The target is a bacterial rubrerythrin family protein.

Target sequence: MSEKTSENLHAAYEGESKAVVRLKVFAEKAEEEGYPEVARLFRAISESEAIHARNNLRLLDVVKDTETNLSESFARETKVAAVGYGSFIPVAESEGNGKAVTMFTWARDVEEVHAGLYEKALEHLLAEELPTYYICGVCGYVSDGSLPDRCPVCGAPADRFFTQE

Starting binder sequence: KLTEEELDAIEAQFDAVYEQFENGEITQFEALKAMDAIYKANRDSEESRAQLAPLFQAAQDLVSGGKLPLF

Predicted starting complex, target first:
């Protein structure tokens, strides 16, 4: 069954999700310019928008069991790499936008790494403790189990990585 | 760059995986993984990636029971 309300929930989820990231970036800019109190405001409202996005997503009934969510996440990452970012690269090249080419290529390669992590988790769903994840703050590459000397995707040094518990 | 004959053969490989999934011989995840393996085995240039992308997308959508959101 398709309803106007279902369409509105999708639109709200998408818009609220975009606002979460946009406001975090605005907060970074406010910090750089010396407005830490405004930065705090942007971060607070970003969190409020994340709650809205979560609530809309739950009403859409797209949160399934973990095995299904892992399988869907694998499929999304492989599709985003091959069809999404993979299709953007030749366009950016034809436009002479070298910076966009670099960013899209990093993203494509990172999404394939993400897909491999989802595959590993799905194949060992009931298995042993998963490793520590180290995230490159420059390109989003995720290393499982070790902190690399340099990011294998973008070349960033180890001090740009952070962990996620 | 892949030839038309090569693309037809690759599409047949995607079709075979979907048939196995539809017949219940493999799970959804096994089908998705097999389709990814077919894509990765045949992409050897930016041109071949572009040629394969629509076939890969169509195969994934069939196994996922409908259009999988791109992002």
């Amino acid at each position: 069954m398709s309803e106007k309300t279902s369409e509105n929930l999708h639109a709200a989820y998408e818009g609220e999700s975009k606002a979460v990231v946009r406001l975090k970036v605005f907060a970074e800019k406010a910090e750089e310019e010396g407005y830490p109190e405004v930065a705090r405001l942007f971060r607070a409202i970003s969190e409020s928008e994340a709650i809205h996005a979560r609530n809309n997503l739950r009403l859409l009934d797209v949160v399934k069991d973990t095995e299904t969510n892992l399988s869907e996440s694998f499929a999304r990452e492989t599709k985003v790499a091959a069809v999404g970012y993979g299709s953007f690269i030749p366009v950016a090249e034809s436009e002479g936008n070298g910076k966009a080419v670099t960013m899209f290529t990093w993203a494509r390669d990172v999404e394939e790494v993400h897909a491999g992590l989802y595959e590993k988790a799905l194949e060992h769903l009931l298995a042993e403790e998963l490793p520590t994840y180290y995230i490159c703050g420059v390109c989003g590459y995720v290393s499982d189990g070790s902190l690399p000397d340099r990011c294998p995707v973008c070349g960033a040094p180890a001090d740009r990585f952070f962990t996620q518990e | 760059k892949l030839t038309e004959e090569e693309l037809d053969a690759i599409e047949a490989q995607f079709d075979a995986v979907y048939e196995q999934f539809e017949n219940g011989e493999i799970t959804q995840f096994e089908a998705l993984k097999a389709m990814d393996a077919i894509y990765k085995a045949n992409r050897d240039s930016e041109e071949s990636r572009a040629q394969l992308a629509p076939l890969f997308q169509a195969a994934q959508d069939l196994v996922s029971g409908g259009k999988l959101p791109l992002f």

All structures and binding outcomes described here come from computation, and none has been measured in an experiment.

## Design 1: Q57H

In the starting binder, our first baseline, Q57 sits on helix 3 and rests against the target's K79 and V83. Introducing Q57H decreases the predicted affinity. Histidine keeps the K79 contact but loses V83, and several charged contacts shift elsewhere. A rigid ring may fit this spot less well than a flexible side chain.

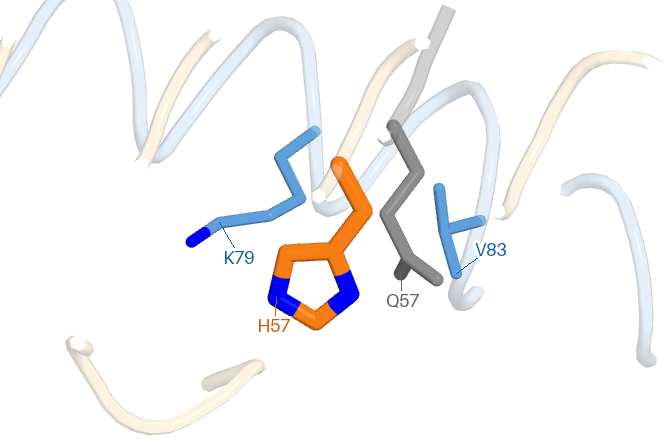
Q57H beside target K79 and V83, with the old side chain in gray, the new one in orange and target residues in blue. These views use one predicted model apiece and draw its polar contacts as dashes; the text follows the consensus of the predictions, so the two can differ.

## Design 2: R43Y

The binder's R43, in the loop before helix 3, forms a salt bridge with target E112. Put simply, R43Y is expected to make the binder stick less tightly. Tyrosine finds no lasting contact. Binder K40 pairs with E112 instead, but the acidic D36 also comes near it, so the arginine's charge is probably not fully replaced.

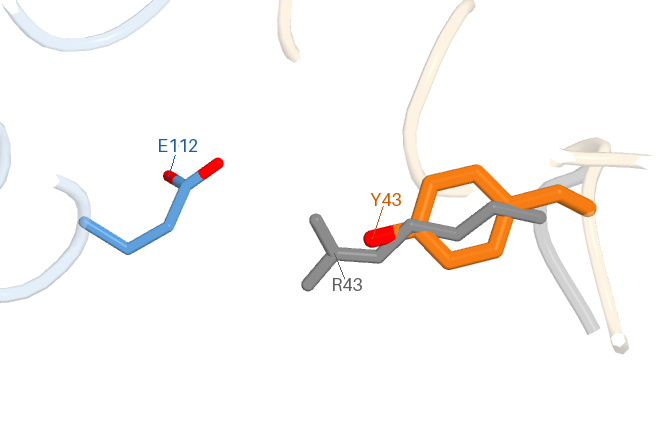
R43Y and target E112.

## Design 3: Q60F

Q60, on binder helix 3, hydrogen-bonds to the target's T78 and A75 backbone and leans on K79. With Q60F in place, predicted binding is about the same as for the baseline, so we keep glutamine. Phenylalanine lies against those same residues, and its nonpolar contact may offset the lost hydrogen bonds.

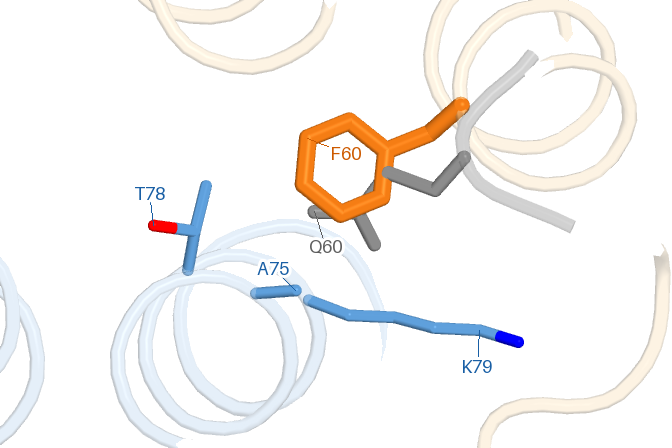
Q60F among target A75, T78 and K79.

## Design 4: F71W

The binder's last residue, F71, nestles against target V80, G84, Y85 and F88, while its backbone hydrogen-bonds to R76. Judged against the baseline, F71W confers no change in modelled binding and is not kept. Tryptophan preserves all these contacts, suggesting that the patch accepts either aromatic ring.

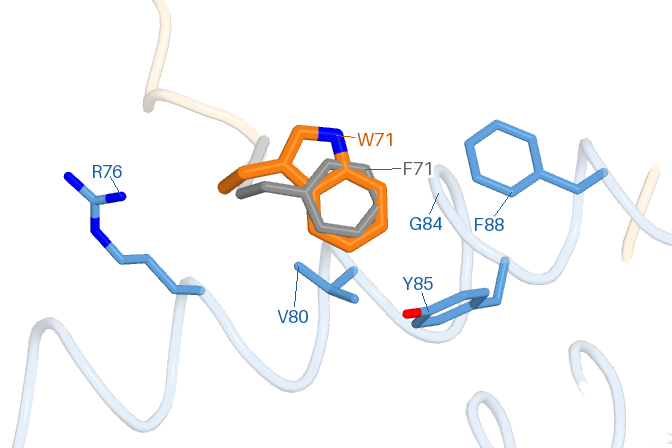
F71W with target R76, V80, G84, Y85 and F88.

## Design 5: Q28A

Q28, on binder helix 2, only grazes target S71. Introduced into this binder, Q28A is a neutral change for predicted binding, and the baseline stands. Alanine makes no persistent contact, and the glutamine likely had little to contribute.

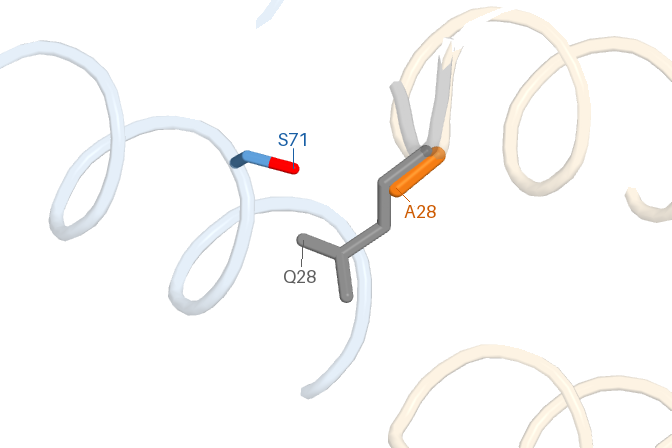
Q28A near target S71.

## Design 6: Y39T

Y39, also on binder helix 2, lies against target A82. When the binder is modified through Y39T, its computed affinity holds steady. Threonine no longer keeps in touch with the target, so the ring's contact appears dispensable. With nothing gained, tyrosine stays.

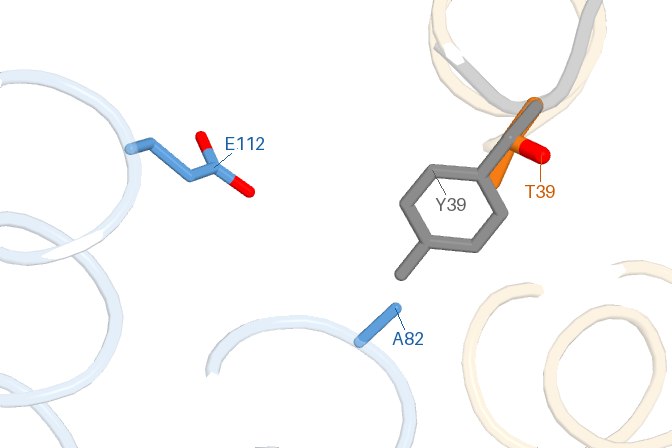
Y39T with target A82 and E112.

## Design 7: D36N

The binder's D36 faces target F74 and T78 from helix 2. Introducing D36N leaves the predicted affinity unchanged, and the baseline too. Asparagine has nearly the same shape and touches the same residues, which suggests that the negative charge matters little.

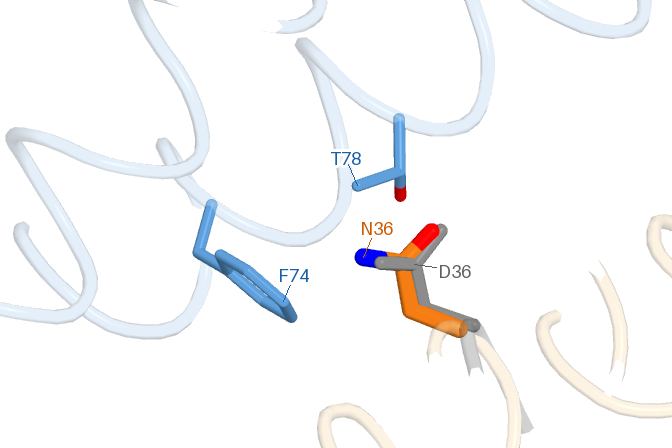
D36N against target F74 and T78.

## Design 8: Y39D

We return to binder Y39 and its contact with target A82. Put simply, Y39D leaves the binder predicted to stick just as before, and it is not adopted. Aspartate merely brushes A82. Elsewhere, binder K33 and K40 gain salt bridges to target E119 and E112 while some other contacts lapse. As with threonine, the ring seems not to be missed.

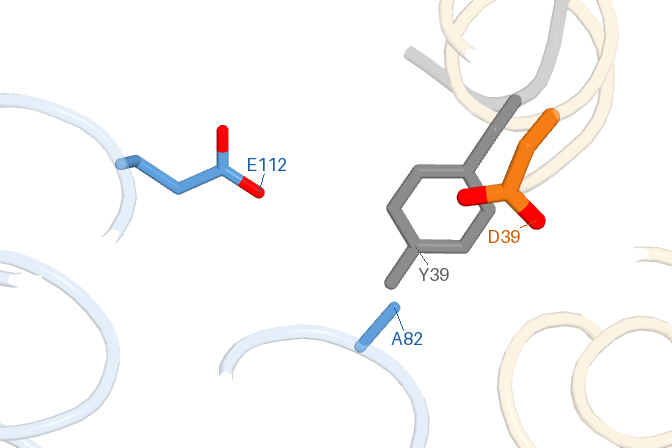
Y39D with target A82 and E112.

## Design 9: F56N

F56, on binder helix 3, presses against target T78 and A82. With F56N in place, predicted binding is far weaker than for the baseline. The complex cannot be modelled with confidence, so there are no new contacts to interpret. A plausible cause is that a small polar amide cannot replace a large hydrophobic ring on this surface.

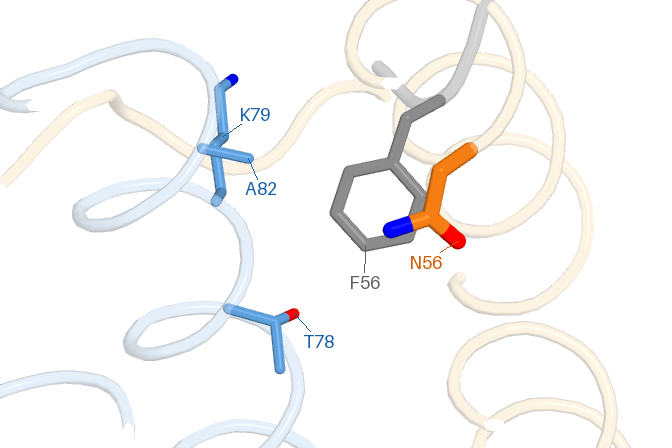
F56N with target T78, K79 and A82.

## Design 10: L32Y

The binder's L32, on helix 2, touches target F74 and A75. Judged against the baseline, L32Y confers greatly improved binding in the prediction. Tyrosine keeps both contacts and extends to target S71, which binder F29 now reaches as well. The larger ring probably covers this stretch of target helix more completely. This design becomes the baseline.

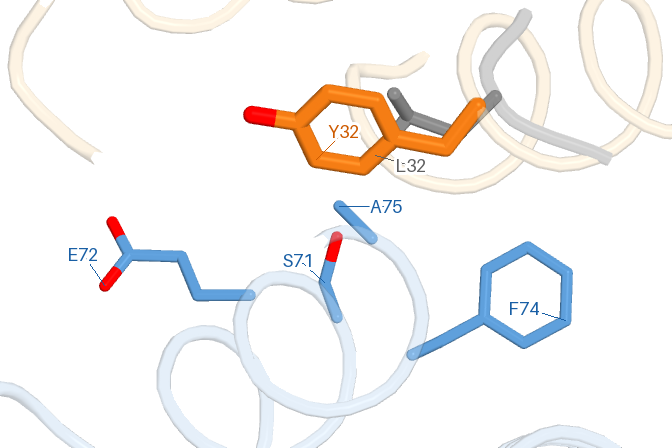
L32Y beside target S71, E72, F74 and A75.

## Design 11: Q57E

In the new baseline, binder Q57 touches only target V83. Introduced here, Q57E is a neutral change for computed binding and is not carried forward. Glutamate retains V83, unlike histidine, and adds contact and a salt bridge with K79. That lysine already pairs with binder D61, which may be why another acid adds so little.

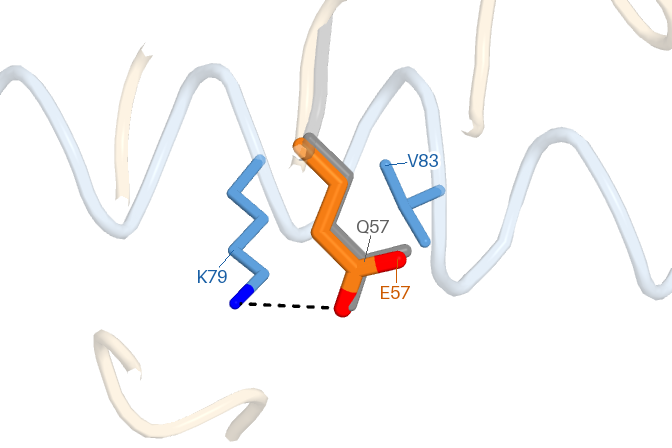
Q57E with target K79 and V83.

## Design 12: F71L

Binder F71 occupies the patch formed by target V80, G84, Y85 and F88, with a backbone hydrogen bond to R76. When the binder is modified through F71L, its predicted affinity falls. Leucine leaves the patch and merely rests on R76, while binder L68 and L70 lose their hold on target K79. Since tryptophan is tolerated, securing this tail seems to take a large aromatic ring.

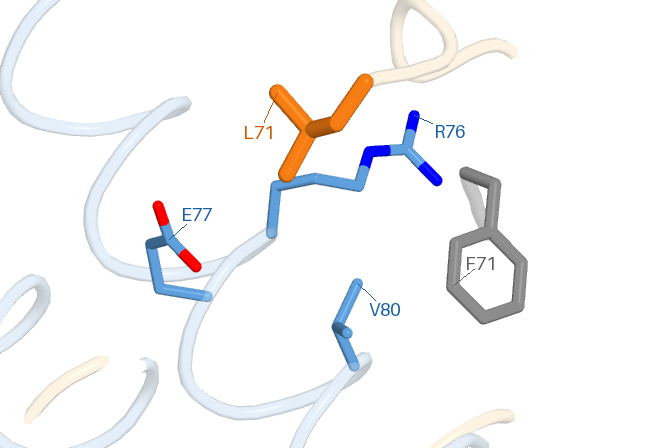
F71L with target R76, E77 and V80, the old binder laid onto the new pose.

## Design 13: F56L

We revisit binder F56, which lies on target T78 and A82. Introducing F56L sharply decreases the predicted affinity. Leucine scarcely reaches either residue. Taken with the asparagine result, this suggests that hydrophobicity alone is not enough, and that the position needs phenylalanine's reach and broad face.

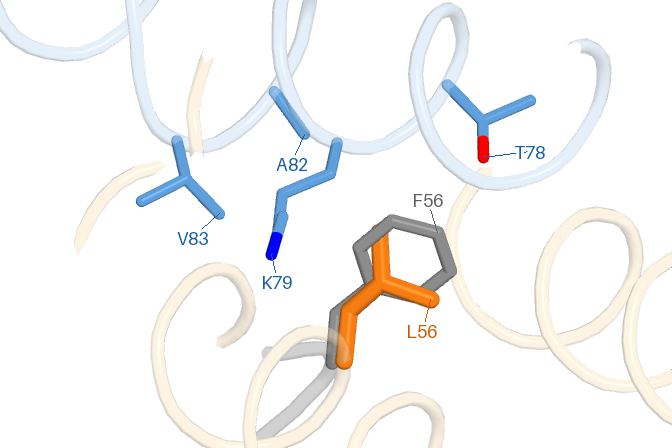
F56L with target T78, K79, A82 and V83.

## Design 14: L70W

L70, in the binder's tail, sits against target K79, V83 and G84. Put simply, L70W is predicted to make the binder stick less tightly. Tryptophan abandons these contacts and only skims R76, and binder F71 loses its backbone hydrogen bond to that arginine. The ring is probably too bulky for leucine's place and displaces the tail.

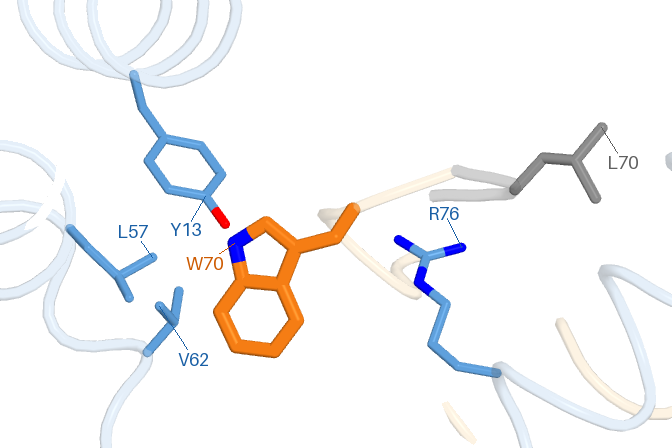
L70W with target Y13, L57, V62 and R76, the old binder laid onto the new pose.

## Design 15: A53F

The small A53, on binder helix 3, touches target V83. With A53F in place, modelled binding is much weaker than for the baseline. Phenylalanine reaches A82 and S87 as well as V83, but the binder's R43 salt bridge to target E112 disappears, as do the contacts of binder F29 with S71 and D36 with F74. The added bulk may shift the whole binder, so more local contact need not mean a better fit.

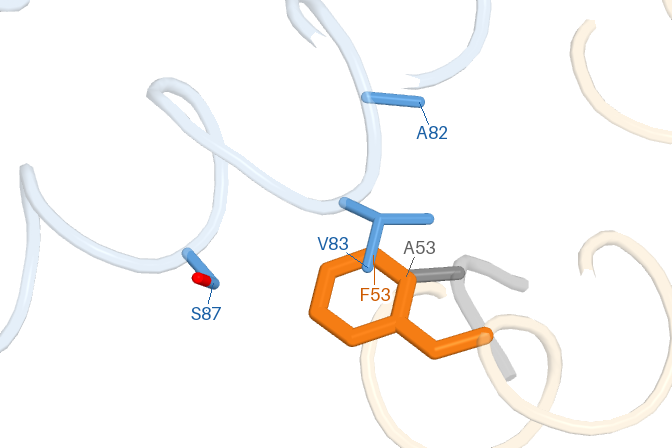
A53F against target A82, V83 and S87.

## Design 16: D36N

Binder D36 still touches target F74 and T78, now with Y32 a helical turn away. Judged against this baseline, D36N confers no change in predicted binding, and aspartate stays. Asparagine keeps the same neighbours, while binder R49 gains contact with target R108 and a salt bridge to E112. Removing the charge again appears insufficient to make a difference.

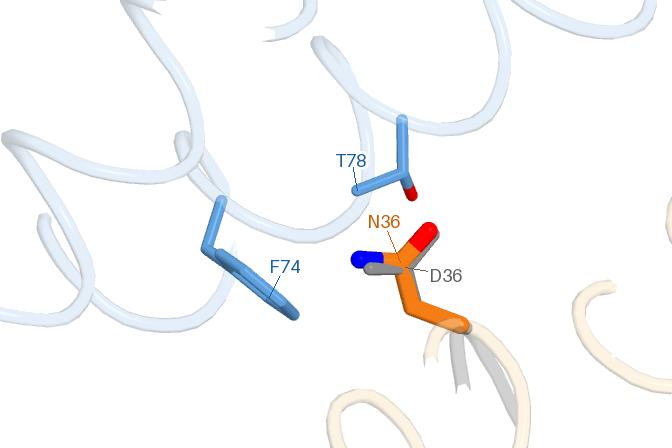
D36N beside target F74 and T78.

## Design 17: D36W

This substitution also replaces binder D36, next to target F74 and T78. Introduced into the baseline, D36W is an improvement for predicted binding. Tryptophan keeps both contacts and stretches to target E112, although a few contacts elsewhere lapse, including binder Y32 with S71 and A53 with V83. Binder R49 gains the same contacts as it does with asparagine, so the benefit more likely comes from the large ring covering extra surface. D36W is carried forward.

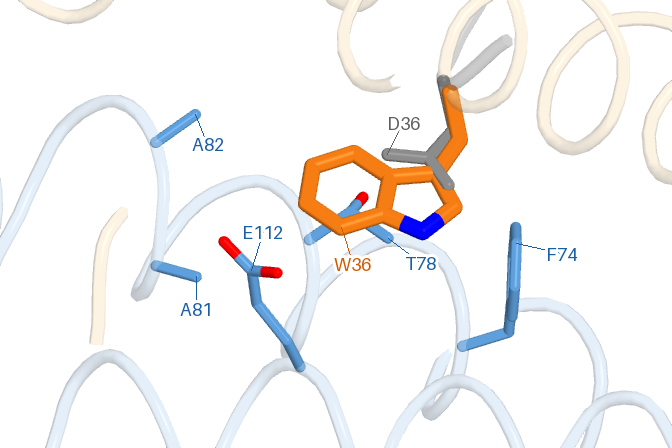
D36W with target F74, T78, A81, A82 and E112.

## What this target wants from a binder

The best design overall is L32Y/D36W, which has a confidently modelled interface and is predicted to bind far better than the starting binder.

Final binder sequence: KLTEEELDAIEAQFDAVYEQFENGEITQFEAYKAMWAIYKANRDSEESRAQLAPLFQAAQDLVSGGKLPLF

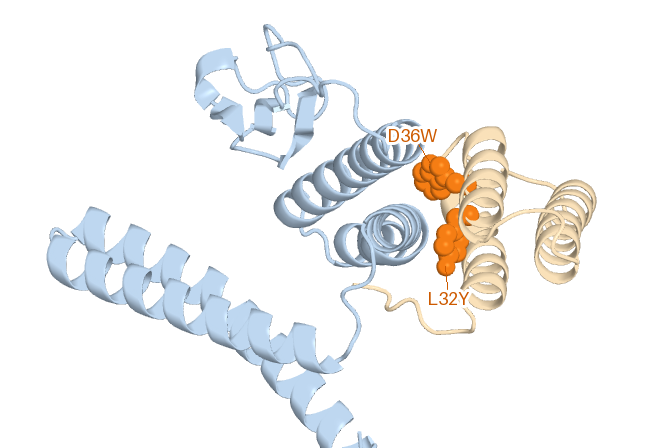
The final complex, with the target in pale blue, the binder in pale orange and the substituted side chains as orange spheres.

The predictions favor aromatic side chains along the target helix that runs through F74, A75, T78 and A82. On the binder, that means tyrosine at 32, tryptophan at 36 and phenylalanine at 56. In the tail, they favor leucine at 70, against target K79, V83 and G84, and phenylalanine or tryptophan at 71, against V80, G84, Y85 and F88.

Among the charged contacts, they favor keeping binder R43 opposite target E112. Binder F29 and the salt bridges from binder K33, E46 and D61 to target E123, R108 and K79 also belong to the final interface, but no substitution tests their importance. Binder positions 28, 39 and 60 tolerate the substitutions tried, and 57 accepts glutamine or glutamate.

The changes to avoid, on these predictions, are shrinking the binder's rings at 56 or 71, adding bulk at 53 or 70, placing histidine at 57 and trading the charge at 43 for tyrosine. Large rings appear to help where they fill available space without dislodging the rest of the binder.